Antibody Fv design against PqqD

The target is the pyrroloquinoline quinone biosynthesis peptide chaperone PqqD from Pseudomonadota: MKDKTRSRRRTVRLAAGHHLQRDPAGSGHLLISPTGSVQLNESAAAILALCDGTQTREEIVARIVRAKDDRLADDVRAFLDAARRRGWIVEG

The starting Fv, numbered sequentially along each chain, is: VH: QVQLVESGAEVKKPGSSVKVSCKASGGDFDKDPISWVRQAPGRGLEWMGRFYPLFNFANYAQNFPGRVTITADKSTSTVYMELRSLTSDDTAVYYCARGGSRSGMDVWGQGTMVTVSS VL: AIRMTQSPSTLSASVGDRVTITCRASQTIGNRLAWYQQKPGKAPKLLIYDASNLASGVPSRFSGSGSGTEFTLTISSLQPDDFATYYCQQNFGPSDITFGQGTRLEIK

Co-folded model of the target and the binder:
């Protein structure tokens, strides 16, 4: 087996102690964390549902983005960056 | 046509907070990102953060750690920027501007002068 | 944060001149650069996005070029309305938006 010194596949997952939950009292979604919960809209929850450790950042962007809409791709990247800075997700 | 109208000028004391509003009309408020950019008198432009309505979240510039909150009210098509713990260095004109990451900021509010003095 | 450096800081020119303003990034930013024009007491106006795309309603005498770390804004034949301050702005990272320090274009 040849090991090539190339960039490693880095997948995205929710950080430890974080999980998604549908808000039973409303129509929204919650991100549950060790410090509490954060209310999410449908679009934000859809992105975080893909952060399950099986997909790269760009694979997540592609799955959310409809064909031929580069504007949306950058917005998804901005959301993922914000989520990482807030400690909601990690890239491993 | 897309228009952004900001709230009126503010005079604040050091240590207080200011909340500036930006009412959007004629655009797609549910999708159009709104940035906040400030300009101190005689100085250049400084990006503060951007709100993404599609995901209901904001990104913030690193040079305002914990001091800026950007929120929105969809029912009034209004984005708000709150800057806390004001100092005289925060005296500036505060602009809101529409535009996503790639398209540039193509529509700007008229600017809100915030003066911080004792 | 990605630093953006414009040159020159001030430029004197006459109507009809060809004018070039340079913007350099502290790291590669691909084509993720915009140019703005600002007149005193007014909000900035978008001229160019993605390094070379002319914004809606901007005269064709304005053009942008470059990629990576070095970018230019060119005004092919300067008009009286073009005397203003010009800013470049990078948006390479969605959380890291920075402006150049500005170039003031003055009448000679």
């Amino acid at each position: 087996m040849k090991d090539k010194t190339r960039s490693r596949r880095r997948t995205v997952r929710l950080a430890a102690g974080h999980h998604l939950q549908r808000d039973p009292a409303g129509s929204g979604h919650l991100l549950i964390s060790p410090t509490g919960s954060v209310q999410l809209n449908e679009s934000a929850a859809a992105i975080l549902a893909l952060c399950d450790g099986t997909q790269t950042r760009e694979e997540i962007v592609a799955r959310i983005v409809r064909a031929k809409d580069d504007r949306l791709a950058d917005d998804v990247r901005a959301f993922l960056d914000a989520a990482r800075r807030r400690g909601w997700i990690v890239e491993g | 046509q897309v228009q952004l109208v900001e709230s009126g000028a503010e005079v604040k004391k050091p240590g207080s907070s200011v909340k500036v509003s930006c009412k959007a009309s004629g655009g797609d408020f549910d999708k159009d990102p709104i940035s906040w950019v400030r300009q101190a008198p005689g100085r250049g432009l400084e990006w503060m953060g951007r709100f993404y309505p599609l995901f209901n979240f904001a990104n913030y510039a690193q040079n305002f750690p914990g001091r800026v909150t950007i929120t929105a009210d969809k029912s009034t098509s209004t984005v708000y920027m709150e800057l806390r713990s004001l100092t005289s260095d925060d005296t500036a004109v505060y602009y809101c501007a529409r535009g996503g990451s790639r398209s540039g900021m193509d529509v700007w509010g008229q600017g809100t002068m915030v003066t911080v003095s004792s | 944060a990605i630093r953006m450096t414009q040159s020159p800081s001030t430029l004197s020119a006459s109507v009809g001149d060809r004018v070039t303003i340079t913007c350099r990034a502290s790291q590669t930013i691909g084509n993720r650069l915009a140019w703005y024009q600002q007149k005193p007491g007014k909000a900035p106006k978008l001229l160019i996005y993605d390094a070379s795309n002319l914004a809606s309603g901007v005269p064709s005498r304005f053009s942008g070029s470059g990629s990576g770390t070095e970018f230019t804004l060119t005004i092919s034949s300067l008009q009286p309305d073009d005397f203003a301050t010009y800013y470049c702005q990078q948006n390479f990272g969605p959380s890291d938006i920075t402006f150049g320090q500005g170039t003031r274009l003055e009448i000679k």

All structures and binding outcomes here are computational predictions, not measurements.

The first candidate, VH F57V, changes a CDR-H2 phenylalanine that rests on the target's helical residues A78, F79 and A82. It is predicted to bind worse than the start, which remains the running best. No reliable pose emerges, but valine may be too small to cover this nonpolar patch.

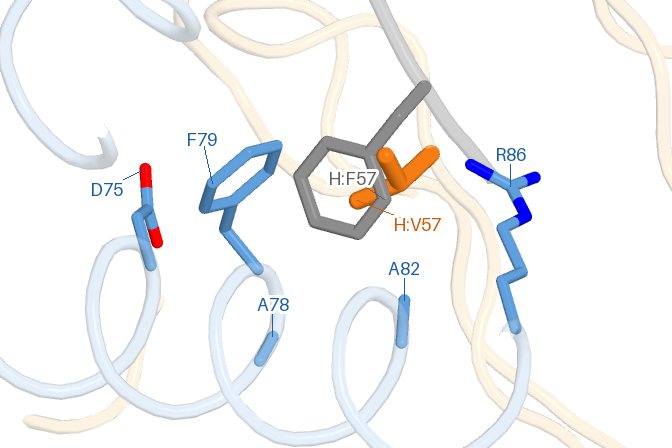
VH F57V, with the old side chain in gray, the new one in orange and target residues, including A78, F79 and A82, in blue. These views use one predicted model apiece and draw its polar contacts as dashes; the text counts only contacts that most of the models share.

VL S95G removes a CDR-L3 side chain that grazes target D81 and R85. The candidate scores level with the start and is set aside. Glycine makes no consistent contact, so the serine probably contributes little here.

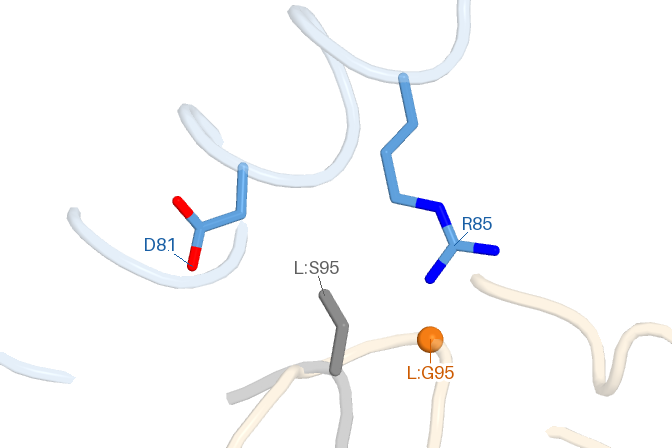
VL S95G beside target D81 and R85.

VH A58V alters a residue whose backbone hydrogen-bonds to target R86. Predicted binding is about the same, and alanine stays. The bond persists, presumably because it needs no particular side chain, although VH R102 loses its salt bridge to target D70.

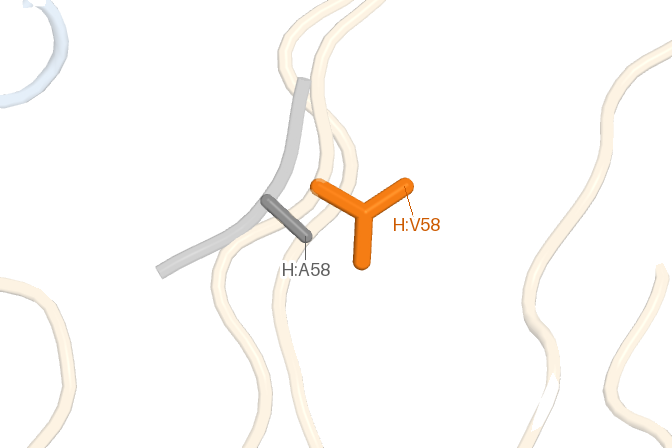
VH A58V, with no target residue near enough to show.

VH Y52N replaces a CDR-H2 tyrosine lying against target D75 and A78. It scores on a par with the start and is not kept. Asparagine hydrogen-bonds to D75, and contacts form elsewhere with target R77 and A78, perhaps offsetting lost links to target R86 and D70.

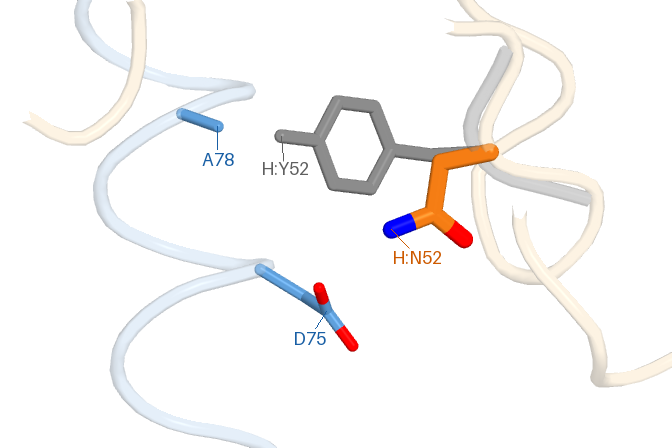
VH Y52N beside target D75 and A78.

VH F57I returns to the ring covering target A78, F79 and A82. The prediction hardly moves, so phenylalanine stays. Isoleucine touches target F79, A82 and R86, while elsewhere a backbone hydrogen bond is gained to target R85 and one to S43 is lost. A large enough aliphatic group can apparently stand in for the ring.

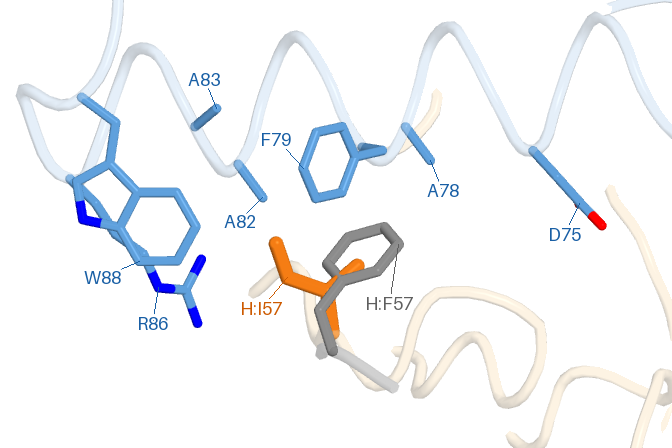
VH F57I among target A78, F79, A82 and R86.

VH F57D puts an acid in place of the same ring on target A78, F79 and A82. This candidate scores far below the start. Its pose is uncertain, but burying a charge against nonpolar residues is likely costly.

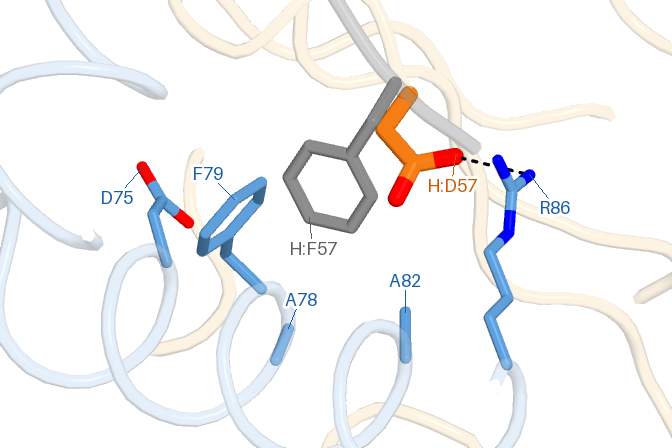
VH F57D near target D75, A78, F79 and A82.

VH Y52G/F55W/N59K combines three changes. VH Y52 touches target D75 and A78, VH F55 nestles among target S43, A44, I47, D75, V76 and F79, and VH N59 hydrogen-bonds to the target A78 backbone. The combination is predicted to bind far worse and is dropped. It cannot be placed reliably; tryptophan may crowd the site, but no single change can be blamed.

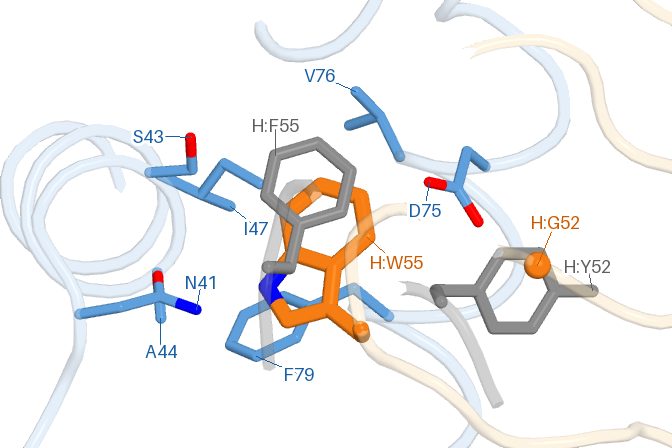
VH Y52G/F55W near target S43, A44, I47, D75, V76 and F79.

VH Y52R swaps the tyrosine on target D75 and A78 for a basic residue. It roughly ties with the start, which is retained. Arginine forms a salt bridge with D75 and still touches A78, but VH L54 loses its backbone bond to target S43, possibly cancelling the gain.

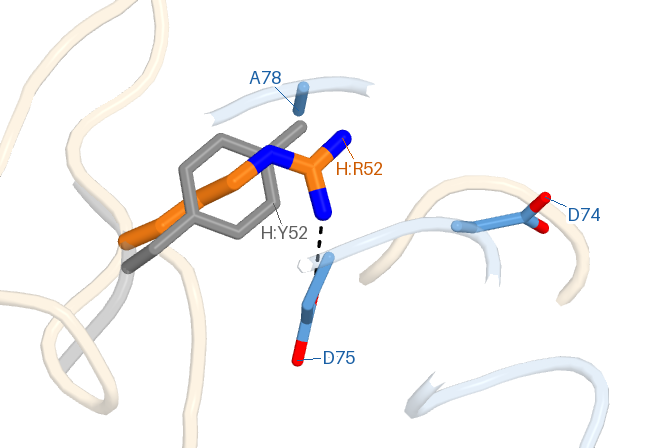
VH Y52R beside target D74, D75 and A78.

VH P33R replaces a CDR-H1 proline that only brushes target D75. Predicted to bind better, it becomes the running best. Arginine makes a salt bridge with D75, VL S95 gains a hydrogen bond to target D81, and VH L54 loses its bond to target S43. The likely advantage over VH Y52R is that the charge pair is added while the tyrosine stays in place.

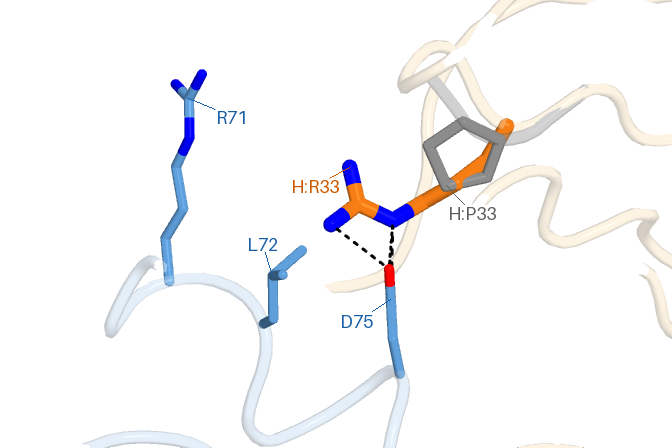
VH P33R beside target R71, L72 and D75.

VL N91S changes a CDR-L3 residue with no consistent target contact. It scores about even with the running best and is left out. Serine does not engage the target either, which probably explains the indifference.

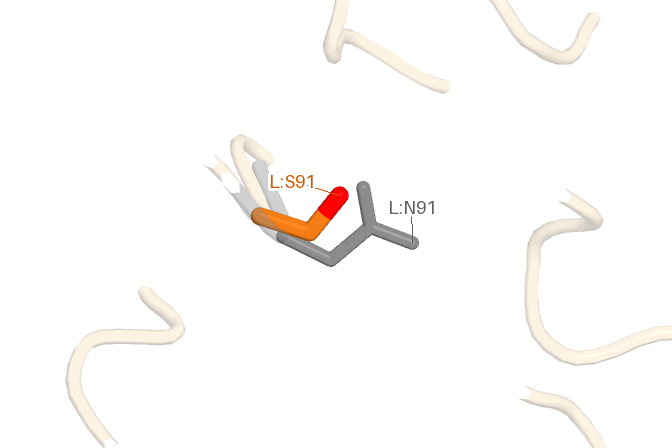
VL N91S, with no target residue near enough to show.

VH R33Y/Y52N/F55D replaces the arginine paired with target D75, the tyrosine on target D75 and A78, and the phenylalanine lodged near target I47 and V76. The candidate falls far below the running best. No dependable pose results. Losing the salt bridge and putting an acid in a largely nonpolar site could both hurt, but their effects cannot be separated.

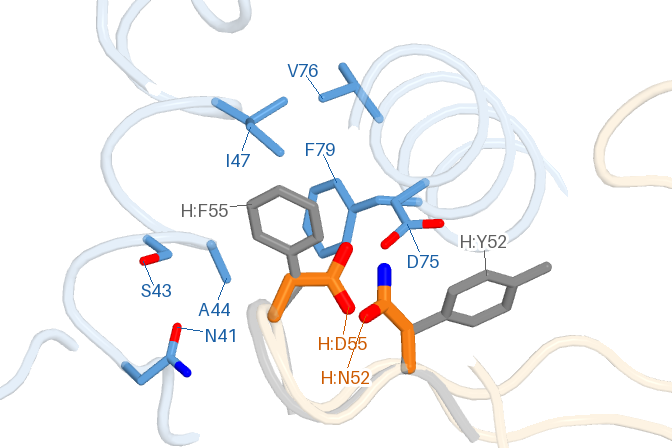
VH Y52N/F55D laid onto the earlier design's pose, near target A44, I47, D75, V76 and F79.

VH L54H changes a leucine that leans on target L72 and makes a backbone hydrogen bond to the target's loop residue N41. It is predicted to bind far better and takes over as the running best. Histidine keeps both contacts, while VH F55 loses touch with target F79 and VH S101 loses a hydrogen bond to target D74. These contacts do not explain the gain.

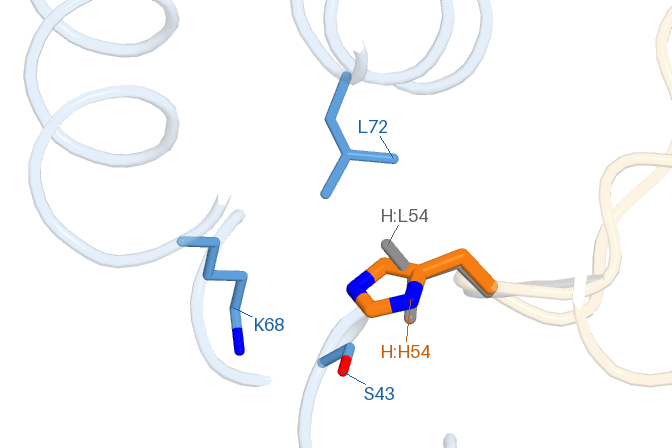
VH L54H beside target S43, K68 and L72.

The next candidate joins VH S101G with VL N91S/G93R. VH S101 skims target R71 and D74, and neither VL residue makes a consistent contact. It scores above the running best, and all three changes carry forward. None of the new residues holds the target, but VH F55 gains contact with target L72, and VH R102 settles against target D70, close to the like-charged R77. VL P94 and S95 lose links to target R77 and D81, respectively. The benefit may be indirect, through loop shape, and cannot be assigned to one change.

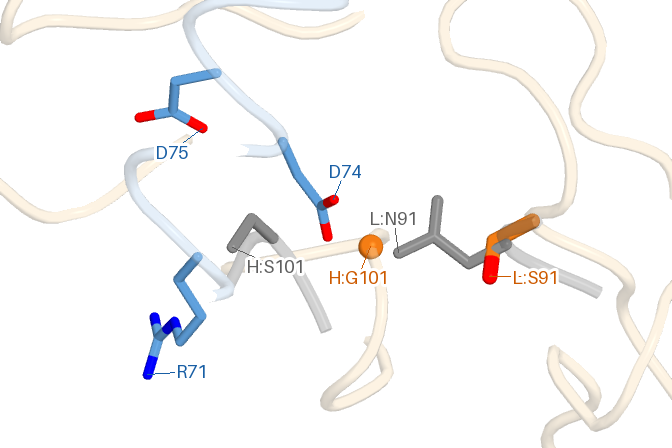
VH S101G and VL N91S, with target R71, D74 and D75.

VH R33W replaces the arginine that pairs with target D75 and hydrogen-bonds to the backbone of target R71, despite lying near that residue's positive charge. Predicted binding is far worse, so arginine stays. The pose is unresolved, but tryptophan, like the original proline, cannot supply the salt bridge that seems to matter here.

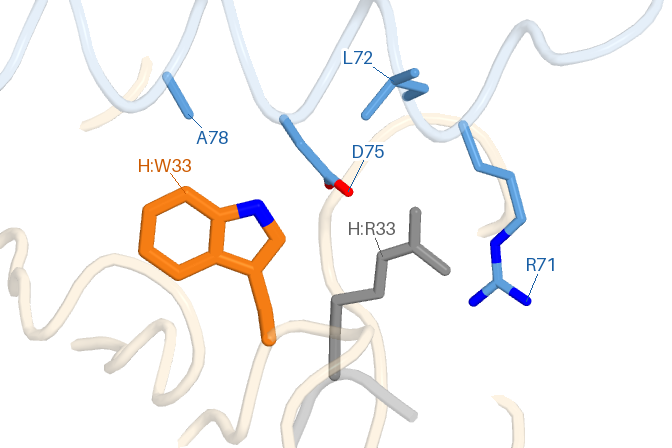
VH R33W near target R71, L72, D75 and A78.

VH R102S shortens a CDR-H3 arginine that lies against target D70, pairs with D74 and sits near R77. It scores far below the running best and is discarded. Serine makes no lasting contact, and VH F55 slips off target L72. The arginine's reach to the acidic residues probably outweighs any repulsion from R77.

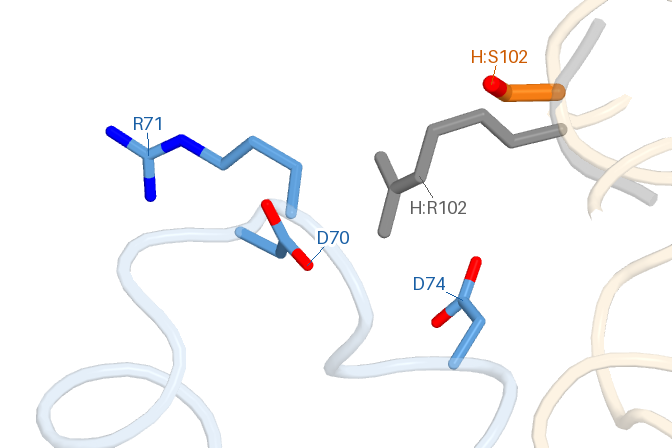
VH R102S beside target D70, R71 and D74.

The overall best carries VH P33R/L54H/S101G and VL N91S/G93R. It is predicted to bind far better than the start, with a confidently modelled interface: VH: QVQLVESGAEVKKPGSSVKVSCKASGGDFDKDRISWVRQAPGRGLEWMGRFYPHFNFANYAQNFPGRVTITADKSTSTVYMELRSLTSDDTAVYYCARGGGRSGMDVWGQGTMVTVSS VL: AIRMTQSPSTLSASVGDRVTITCRASQTIGNRLAWYQQKPGKAPKLLIYDASNLASGVPSRFSGSGSGTEFTLTISSLQPDDFATYYCQQSFRPSDITFGQGTRLEIK

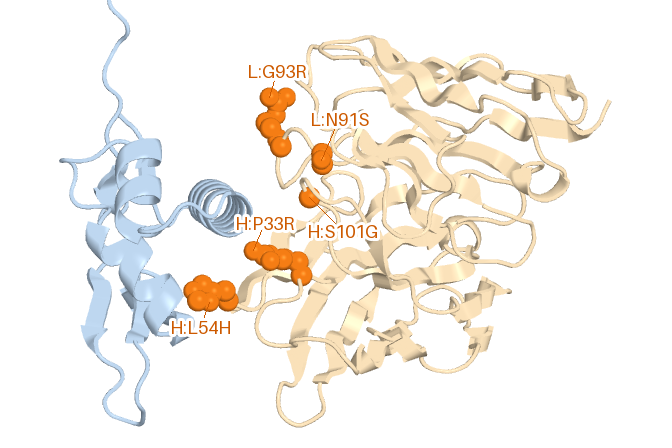
The final complex, with the target in pale blue, the binder in pale orange and side chains that differ from the start as orange spheres.

Against PqqD, the predictions favor nonpolar contacts from CDR-H2 alongside basic residues that meet the target's acids. VH F55 sits among target A44, I47, L72 and V76, and is replaced only in combinations, both scoring far lower. VH position 57 wants a large hydrophobic group, phenylalanine or isoleucine, over target F79 and A82. Arginines at VH 33 and 102 pair with target D75 and D74, and VL R32 also reaches D74. Histidine is preferred to leucine at VH 54 for unclear reasons, while VH 52 accepts tyrosine, asparagine or arginine in the starting design. The changes to avoid are a small or acidic side chain at VH 57 and the loss of arginine at VH 33 or 102.